The target is an RNA polymerase sigma-70 region 2 domain-containing protein from Bacteroidota.

Target sequence: MSYNSRYHHTAVQLQEEHLIIEAAKADPNNFAPLYDKYYKQIFGYLYQRMEDKDTAFDLTSQVFLKALTNLSKYEFKGVPFASWLYRIAHSELMQLFREQKINVVSMRILAT

Starting minibinder sequence: MSEKEEKKAKKLKKKLAIFAFQLKWIKRESENASSSSSSSSEFESLKKKVLKRMDKILKDPDDSESIKKVKKEAKKDAEKALQ

Predicted starting complex, target first:
Amino acid sequence: MSYNSRYHHTAVQLQEEHLIIEAAKADPNNFAPLYDKYYKQIFGYLYQRMEDKDTAFDLTSQVFLKALTNLSKYEFKGVPFASWLYRIAHSELMQLFREQKINVVSMRILAT
Amino acid sequence: MSEKEEKKAKKLKKKLAIFAFQLKWIKRESENASSSSSSSSEFESLKKKVLKRMDKILKDPDDSESIKKVKKEAKKDAEKALQ
Repeated sequence: MSYNSRYHHTAVQLQEEHLIIEAAKADPNNFAPLYDKYYKQIFGYLYQRMEDKDTAFDLTSQVFLKALTNLSKYEFKGVPFASWLYRIAHSELMQLFREQKINVVSMRILAT
Repeated sequence: MSEKEEKKAKKLKKKLAIFAFQLKWIKRESENASSSSSSSSEFESLKKKVLKRMDKILKDPDDSESIKKVKKEAKKDAEKALQ
């Protein structure tokens, strides 16, 4: 019994998540349920585009730290919390690719 | 009673909270994956990485009272996450 819940949230699910988000704005320790809920999804998204689990682990940590740090800026304006997390993850991934692209070019020059 | 120092302490609390969540998650996943022998080494490596990063922060000597309180709570949270 599994639904594709990524793009389909009930009103009850959104309300419960909203309450957790508001509690986490007041105390970072209340963010734990959101971390537990979304960690595997975010890690999987990042790891699919990398060869190194350590790098994916670190980038996932940065995603959640940025989400927690900027949580006060998150608003329920029709953007589910998961979608906001994926935007942060995508931005971190693109920044890493720009850095790796520079490093790869440098290594190829040295190897010739 | 500086607002600047309180903001710094709040940011540090968030960073240390993420480390505690990581330790708790690693412990839970390693216990749930007990049938997979290759996963145990990976989880142990990740745990060591997080603990090393936390230790580096916790040993930083230039602490205000607000930061000392945050570090004390984070140390307790990490100990609980590992139990």

All structures and binding changes here are computed predictions, not confirmed by measurement.

Round 1 tries F21V. The binder's Phe21, on helix 1, rests against the target's Asn29, Phe31, Ala32 and Tyr35. Predicted verdict: a large loss, so the starting design remains the incumbent. Val21 reaches only Ala32 and Tyr35, and the salt bridge from binder Lys13 to target Asp27 disappears. Valine is probably too small to cover this partly aromatic patch.

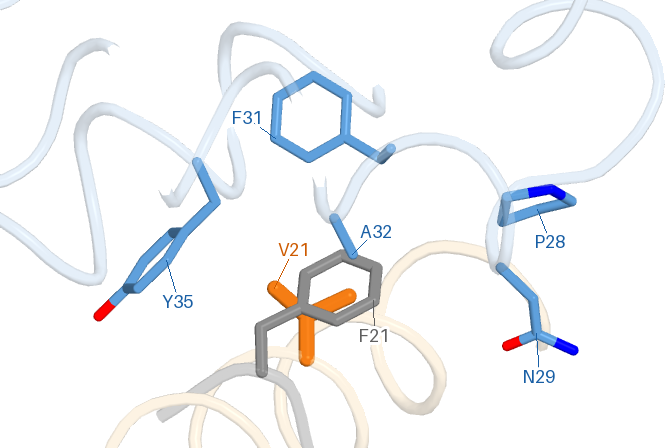
F21V near target Phe31, Ala32 and Tyr35, with the old side chain gray, the new one orange and target residues blue. Here and below, any dashes link polar atoms that lie close in one sampled model; the text goes by what most predictions agree on, which may be fewer bonds.

Round 2 tries K14L+R53V. Binder Lys14, on helix 1, lies against target Pro28 and Leu68, while Arg53, on helix 2, forms a salt bridge with target Asp58. This variant is predicted to underperform the incumbent by far. Leu14 keeps the lysine's partners, but Val53 loses touch with the target. The broken bridge is a plausible cause, though either replacement could contribute.

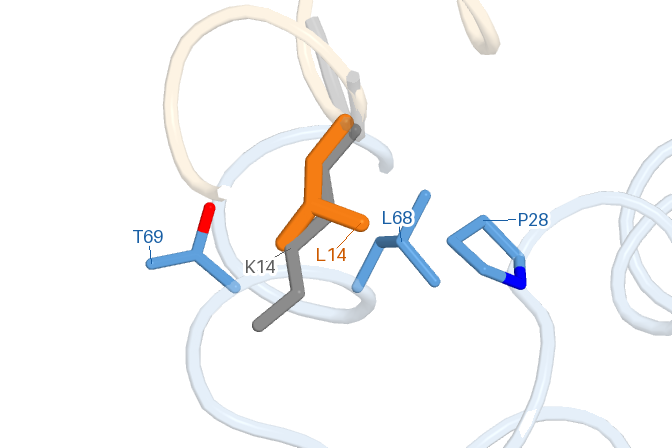
K14L beside target Pro28, Leu68 and Thr69.

Round 3 tries K10L+A17V on helix 1. Binder Lys10 has no lasting contact, and Ala17 only grazes target Pro28 and Asn29. Predicted binding is better, and the pair becomes the incumbent. Val17 settles against both residues, while Leu10 brushes Pro28. Added nonpolar surface around the proline ring likely helps, but this round cannot divide the credit.

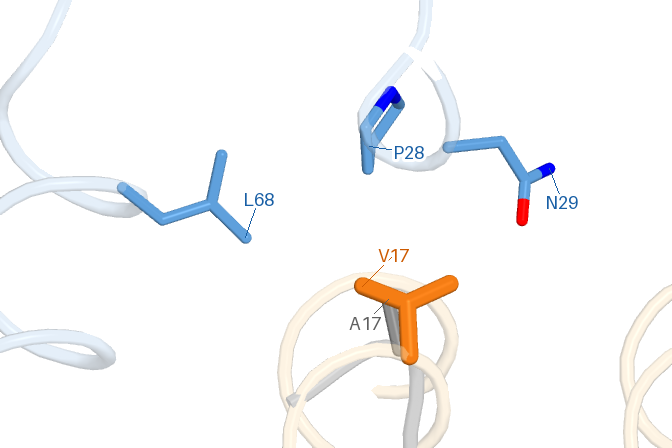
A17V beside target Pro28, Asn29 and Leu68.

Round 4 tries K13Y+F21V. Binder Lys13, on helix 1, bridges to target Asp27 and leans on Pro28, and Phe21 covers Phe31, Ala32 and Tyr35. For binding, the pair is predicted to be detrimental. Tyr13 keeps Pro28 and hydrogen-bonds to Asn29, but gives up the salt bridge, and Val21 again misses Phe31. The new bond apparently cannot offset these losses.

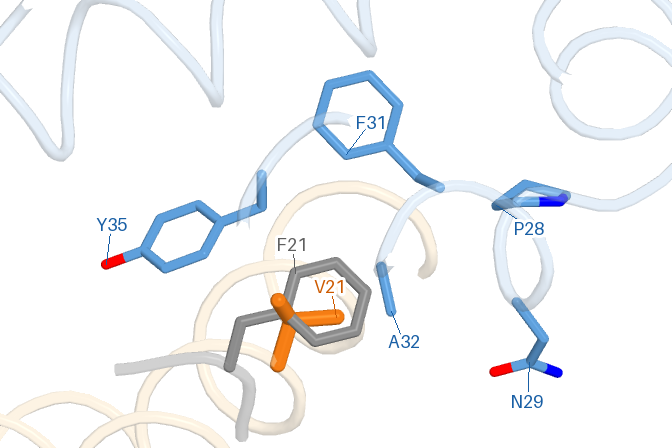
F21V beside target Phe31, Ala32 and Tyr35.

Round 5 tries L46F+K49L on helix 2. Binder Leu46 touches target Phe57, and Lys49 pairs with Asp54 and Asp58. Computed verdict: a loss. Both new side chains meet Phe57, and Phe46 also reaches target Lys53, but the lysine's salt bridges are gone. This acidic stretch may favor a positive charge over extra nonpolar packing.

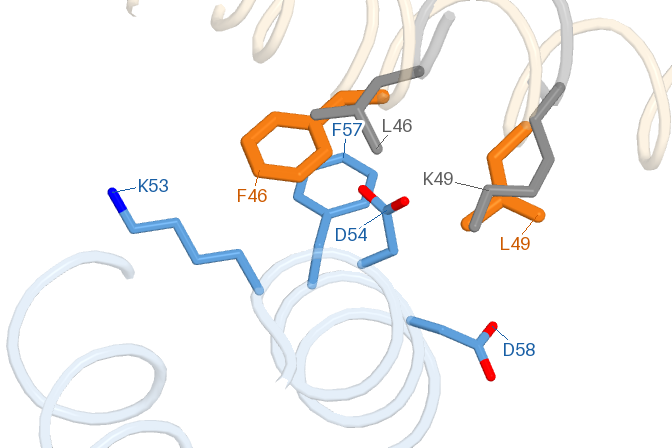
L46F+K49L near target Lys53, Asp54, Phe57 and Asp58.

Round 6 tries K13I alone, replacing the binder lysine that meets target Asp27 and Pro28. The modelled variant falls far short of the incumbent. Ile13 cannot pair with the aspartate and only skims the proline. Lysine seems to suit both, with a charged tip for one and a long carbon chain for the other.

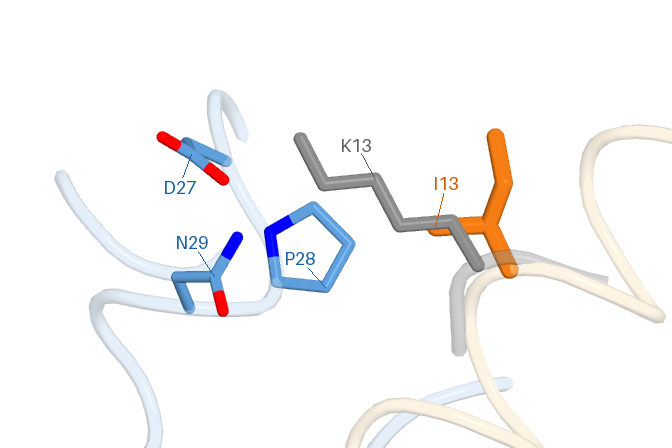
K13I beside target Asp27, Pro28 and Asn29.

Round 7 tries K56N. Binder Lys56, on helix 2, makes no persistent contact with the target. Binding is predicted to be roughly equivalent, and the incumbent stays. Asn56 is equally unengaged, which probably explains why the charge is dispensable.

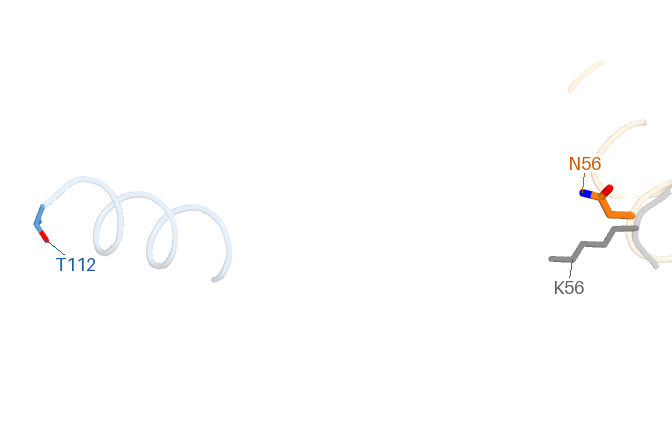
K56N with target Thr112.

Round 8 tries K14L+L46V. Binder Lys14 lies along target Pro28, Leu68 and Thr69, and Leu46 meets Phe57. The predicted effect is strongly detrimental. Both new residues retain those partners, yet the bridge from binder Lys13 to target Asp27 is lost. K14L has now appeared in two large losses, which makes it suspect without isolating it.

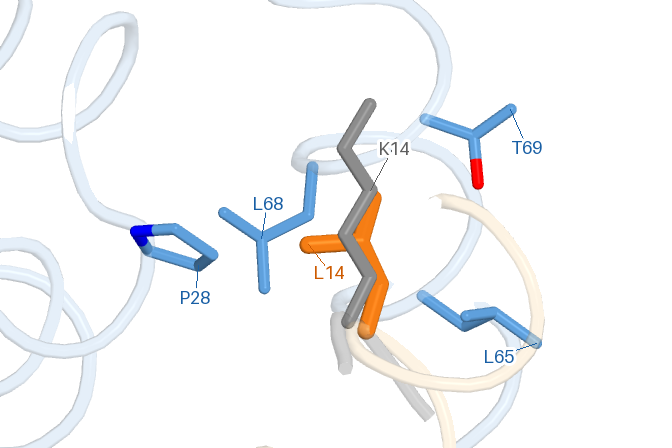
K14L beside target Pro28, Leu65, Leu68 and Thr69.

Round 9 tries I18T+F21H on helix 1. Binder Ile18 nestles among target Phe31, Phe64, Leu65 and Leu68, and Phe21 covers Phe31, Ala32 and Tyr35. Predicted verdict: a large loss. Thr18 touches only Tyr35, and His21 lets go of Phe31. Smaller, more polar side chains likely leave this hydrophobic surface poorly covered.

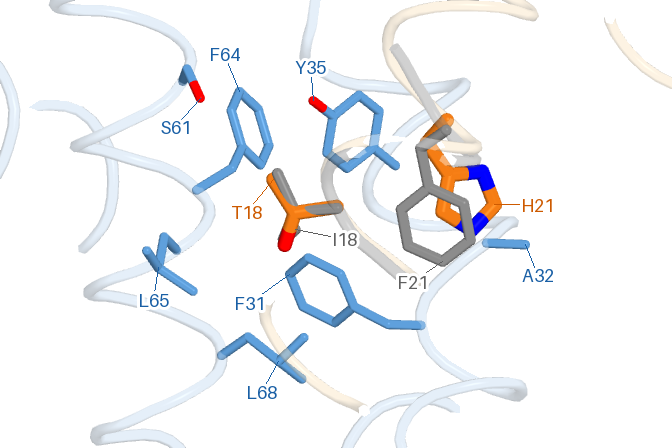
I18T+F21H near target Phe31, Tyr35, Phe64, Leu65 and Leu68.

Round 10 tries Q22M. Binder Gln22, on helix 1, sits against target Phe57. The variant is expected to underperform the incumbent. Met22 keeps Phe57 and adds Ser61, so the contacts do not explain the decline. Glutamine's amide, which hydrogen-bonds to Ser61 in the starting model, may suit this spot better.

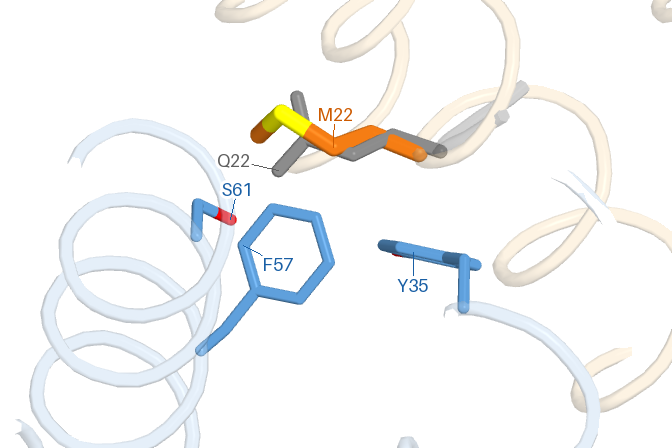
Q22M near target Tyr35, Phe57 and Ser61.

Round 11 tries L10D+E42R. Binder Leu10 grazes target Pro28, and Glu42, on helix 2, pairs with target Lys53. Computed binding is about equivalent, so neither replacement is kept. Asp10 makes no stable contact, while Arg42 pairs with target Asp54 instead. With opposite charges side by side on the target, one bridge can plausibly stand in for the other.

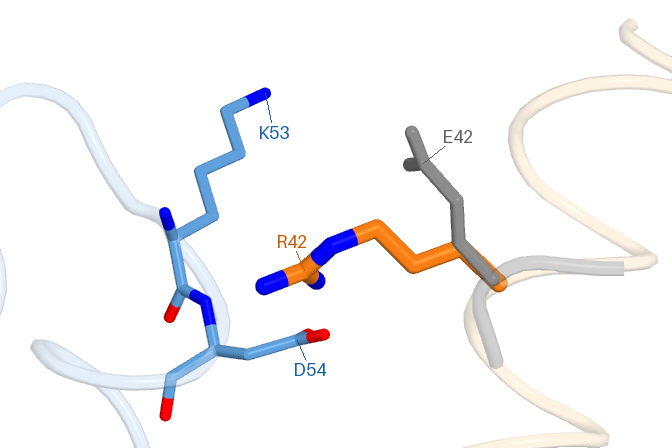
E42R beside target Lys53 and Asp54.

Round 12 tries V17F+D77Y. Binder Val17 contacts target Pro28 and Asn29, and Asp77, on helix 3, brushes Asn29. The pair is predicted to be detrimental. Phe17 loses Pro28, and Tyr77 only skims Asn29 and Ala32. Elsewhere, binder Lys24 gains a bridge to target Asp36, while Lys49 loses its bridge to Asp54. A ring may be too bulky at position 17, though its effect is not isolated.

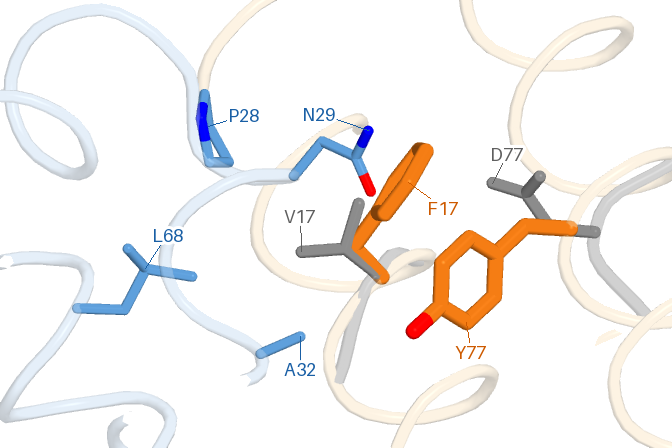
V17F+D77Y near target Pro28, Asn29 and Ala32.

Round 13 tries F21Y+E73D. Binder Phe21 covers target Phe31, Ala32 and Tyr35, while Glu73, on helix 3, has no regular partner on the target. Modelled verdict: a loss. Tyr21 keeps the packing and hydrogen-bonds to the backbone of Pro28 and Ala32, and Asp73 stays unengaged. The contacts offer no clear reason. Burying a hydroxyl may cost more than its bonds repay, or aspartate may weaken the helix.

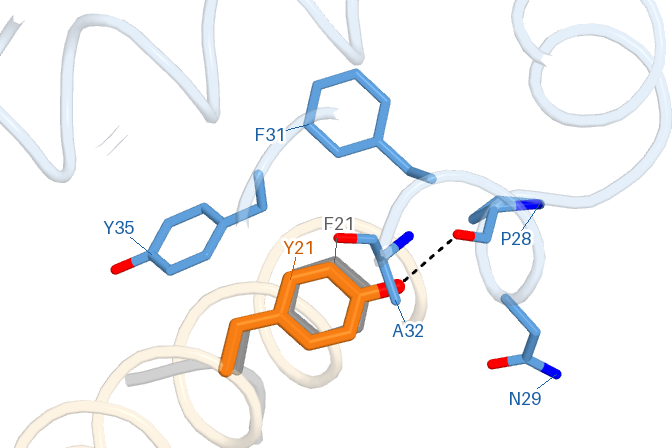
F21Y near target Pro28, Phe31, Ala32 and Tyr35.

Round 14 tries F21W, replacing the same binder ring over target Phe31, Ala32 and Tyr35. This variant is predicted to roughly match the incumbent, which stays. Trp21 holds those partners and adds Asn29, but binder Val17 loses Pro28 and Arg28 loses Asp36. A large, mostly nonpolar ring seems to be what this patch needs, with no net reward for extra size.

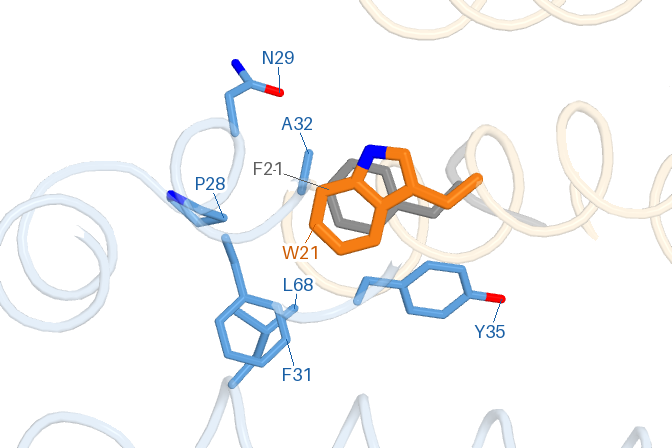
F21W beside target Asn29, Phe31, Ala32 and Tyr35.

Round 15 tries R28L. Binder Arg28, on helix 1, forms a salt bridge with target Asp36. Predicted binding is about equivalent, and the arginine stays. Leu28 does not engage the target, so this bridge appears to add little, perhaps because water competes for the charges.

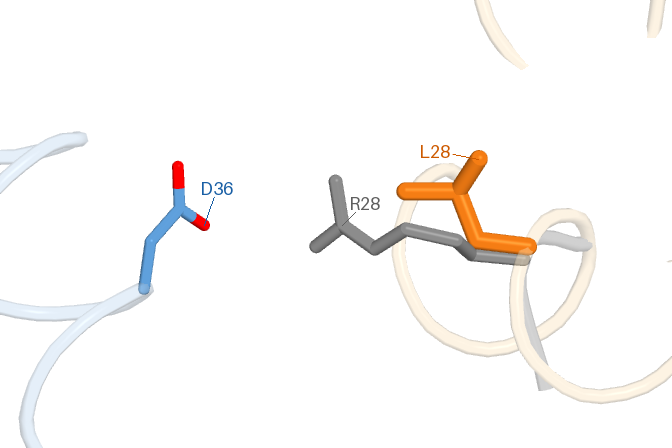
R28L near target Asp36.

Round 16 tries W25H. Binder Trp25, on helix 1, rests against target Tyr39. The replacement is predicted to be beneficial and joins the incumbent. His25 has the same partner, so the contacts leave the gain unexplained. A smaller, more polar ring may sit more comfortably here while still meeting the tyrosine.

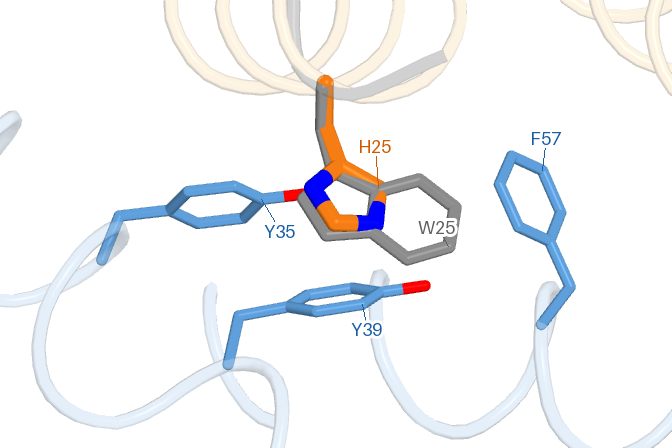
W25H near target Tyr35, Tyr39 and Phe57.

Round 17 tries L10R. In the new incumbent, binder Leu10 lies against target Pro28. Computed verdict: about neutral, so leucine stays. Arg10 makes no lasting contact. Since position 10 tolerates this loss, Val17 is the likelier source of the gain in round 3, although A17V is not tested alone.

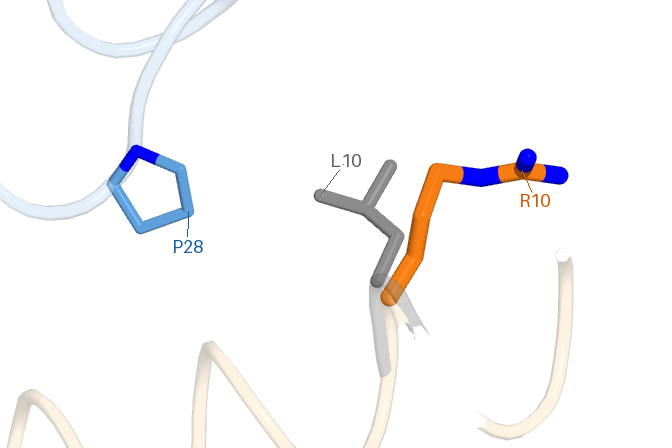
L10R near target Pro28.

Round 18 tries I18G. Binder Ile18 fits against target Phe64, Leu65 and Leu68. The variant is predicted to underperform the incumbent by a wide margin. Gly18, having no side chain, leaves that surface uncovered. Lost hydrophobic packing is the likely cause, as with threonine, and glycine may also loosen the helix.

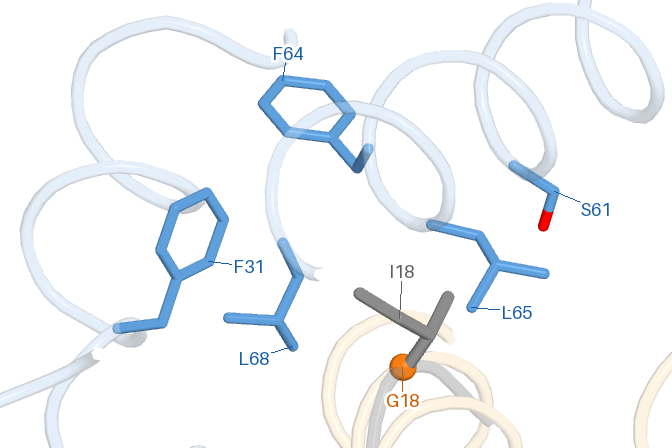
I18G near target Phe64, Leu65 and Leu68.

The best design overall carries K10L+A17V+W25H and is predicted to bind better than the start, with a confidently modelled interface.

Final sequence: MSEKEEKKALKLKKKLVIFAFQLKHIKRESENASSSSSSSSEFESLKKKVLKRMDKILKDPDDSESIKKVKKEAKKDAEKALQ

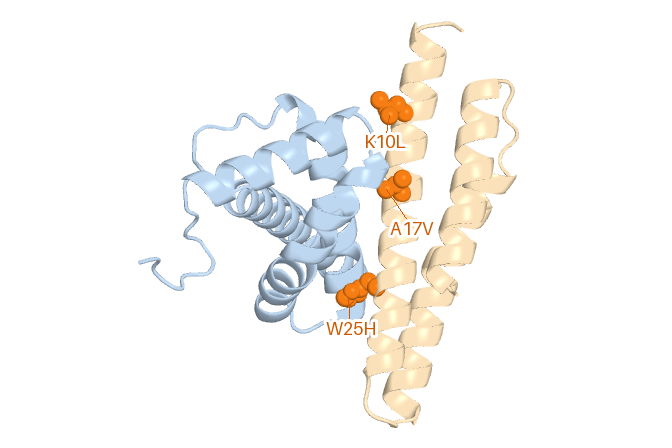
The final complex, with the target pale blue, the binder pale orange and the side chains changed from the start as orange spheres.

For this target, the predictions favor a hydrophobic center on binder helix 1: isoleucine at 18 against target Phe64, Leu65 and Leu68, and phenylalanine or tryptophan at 21 over Phe31, Ala32 and Tyr35. Beside them, a compact valine at 17 appears to suit Pro28, histidine at 25 is preferred to tryptophan against Tyr39, and glutamine at 22 is preferred to methionine against Phe57.

Around that center, the predictions favor lysine at binder position 13 for target Asp27. On evidence from paired replacements only, they also support keeping Lys14, Leu46 against target Phe57, and Lys49 and Arg53 facing target Asp58. Binder positions 10, 28, 42 and 56 look tolerant. The moves to avoid are shrinking positions 18 or 21, adding polarity there, crowding position 17, and trading the positive charges near target Asp27 and Asp58 for nonpolar side chains.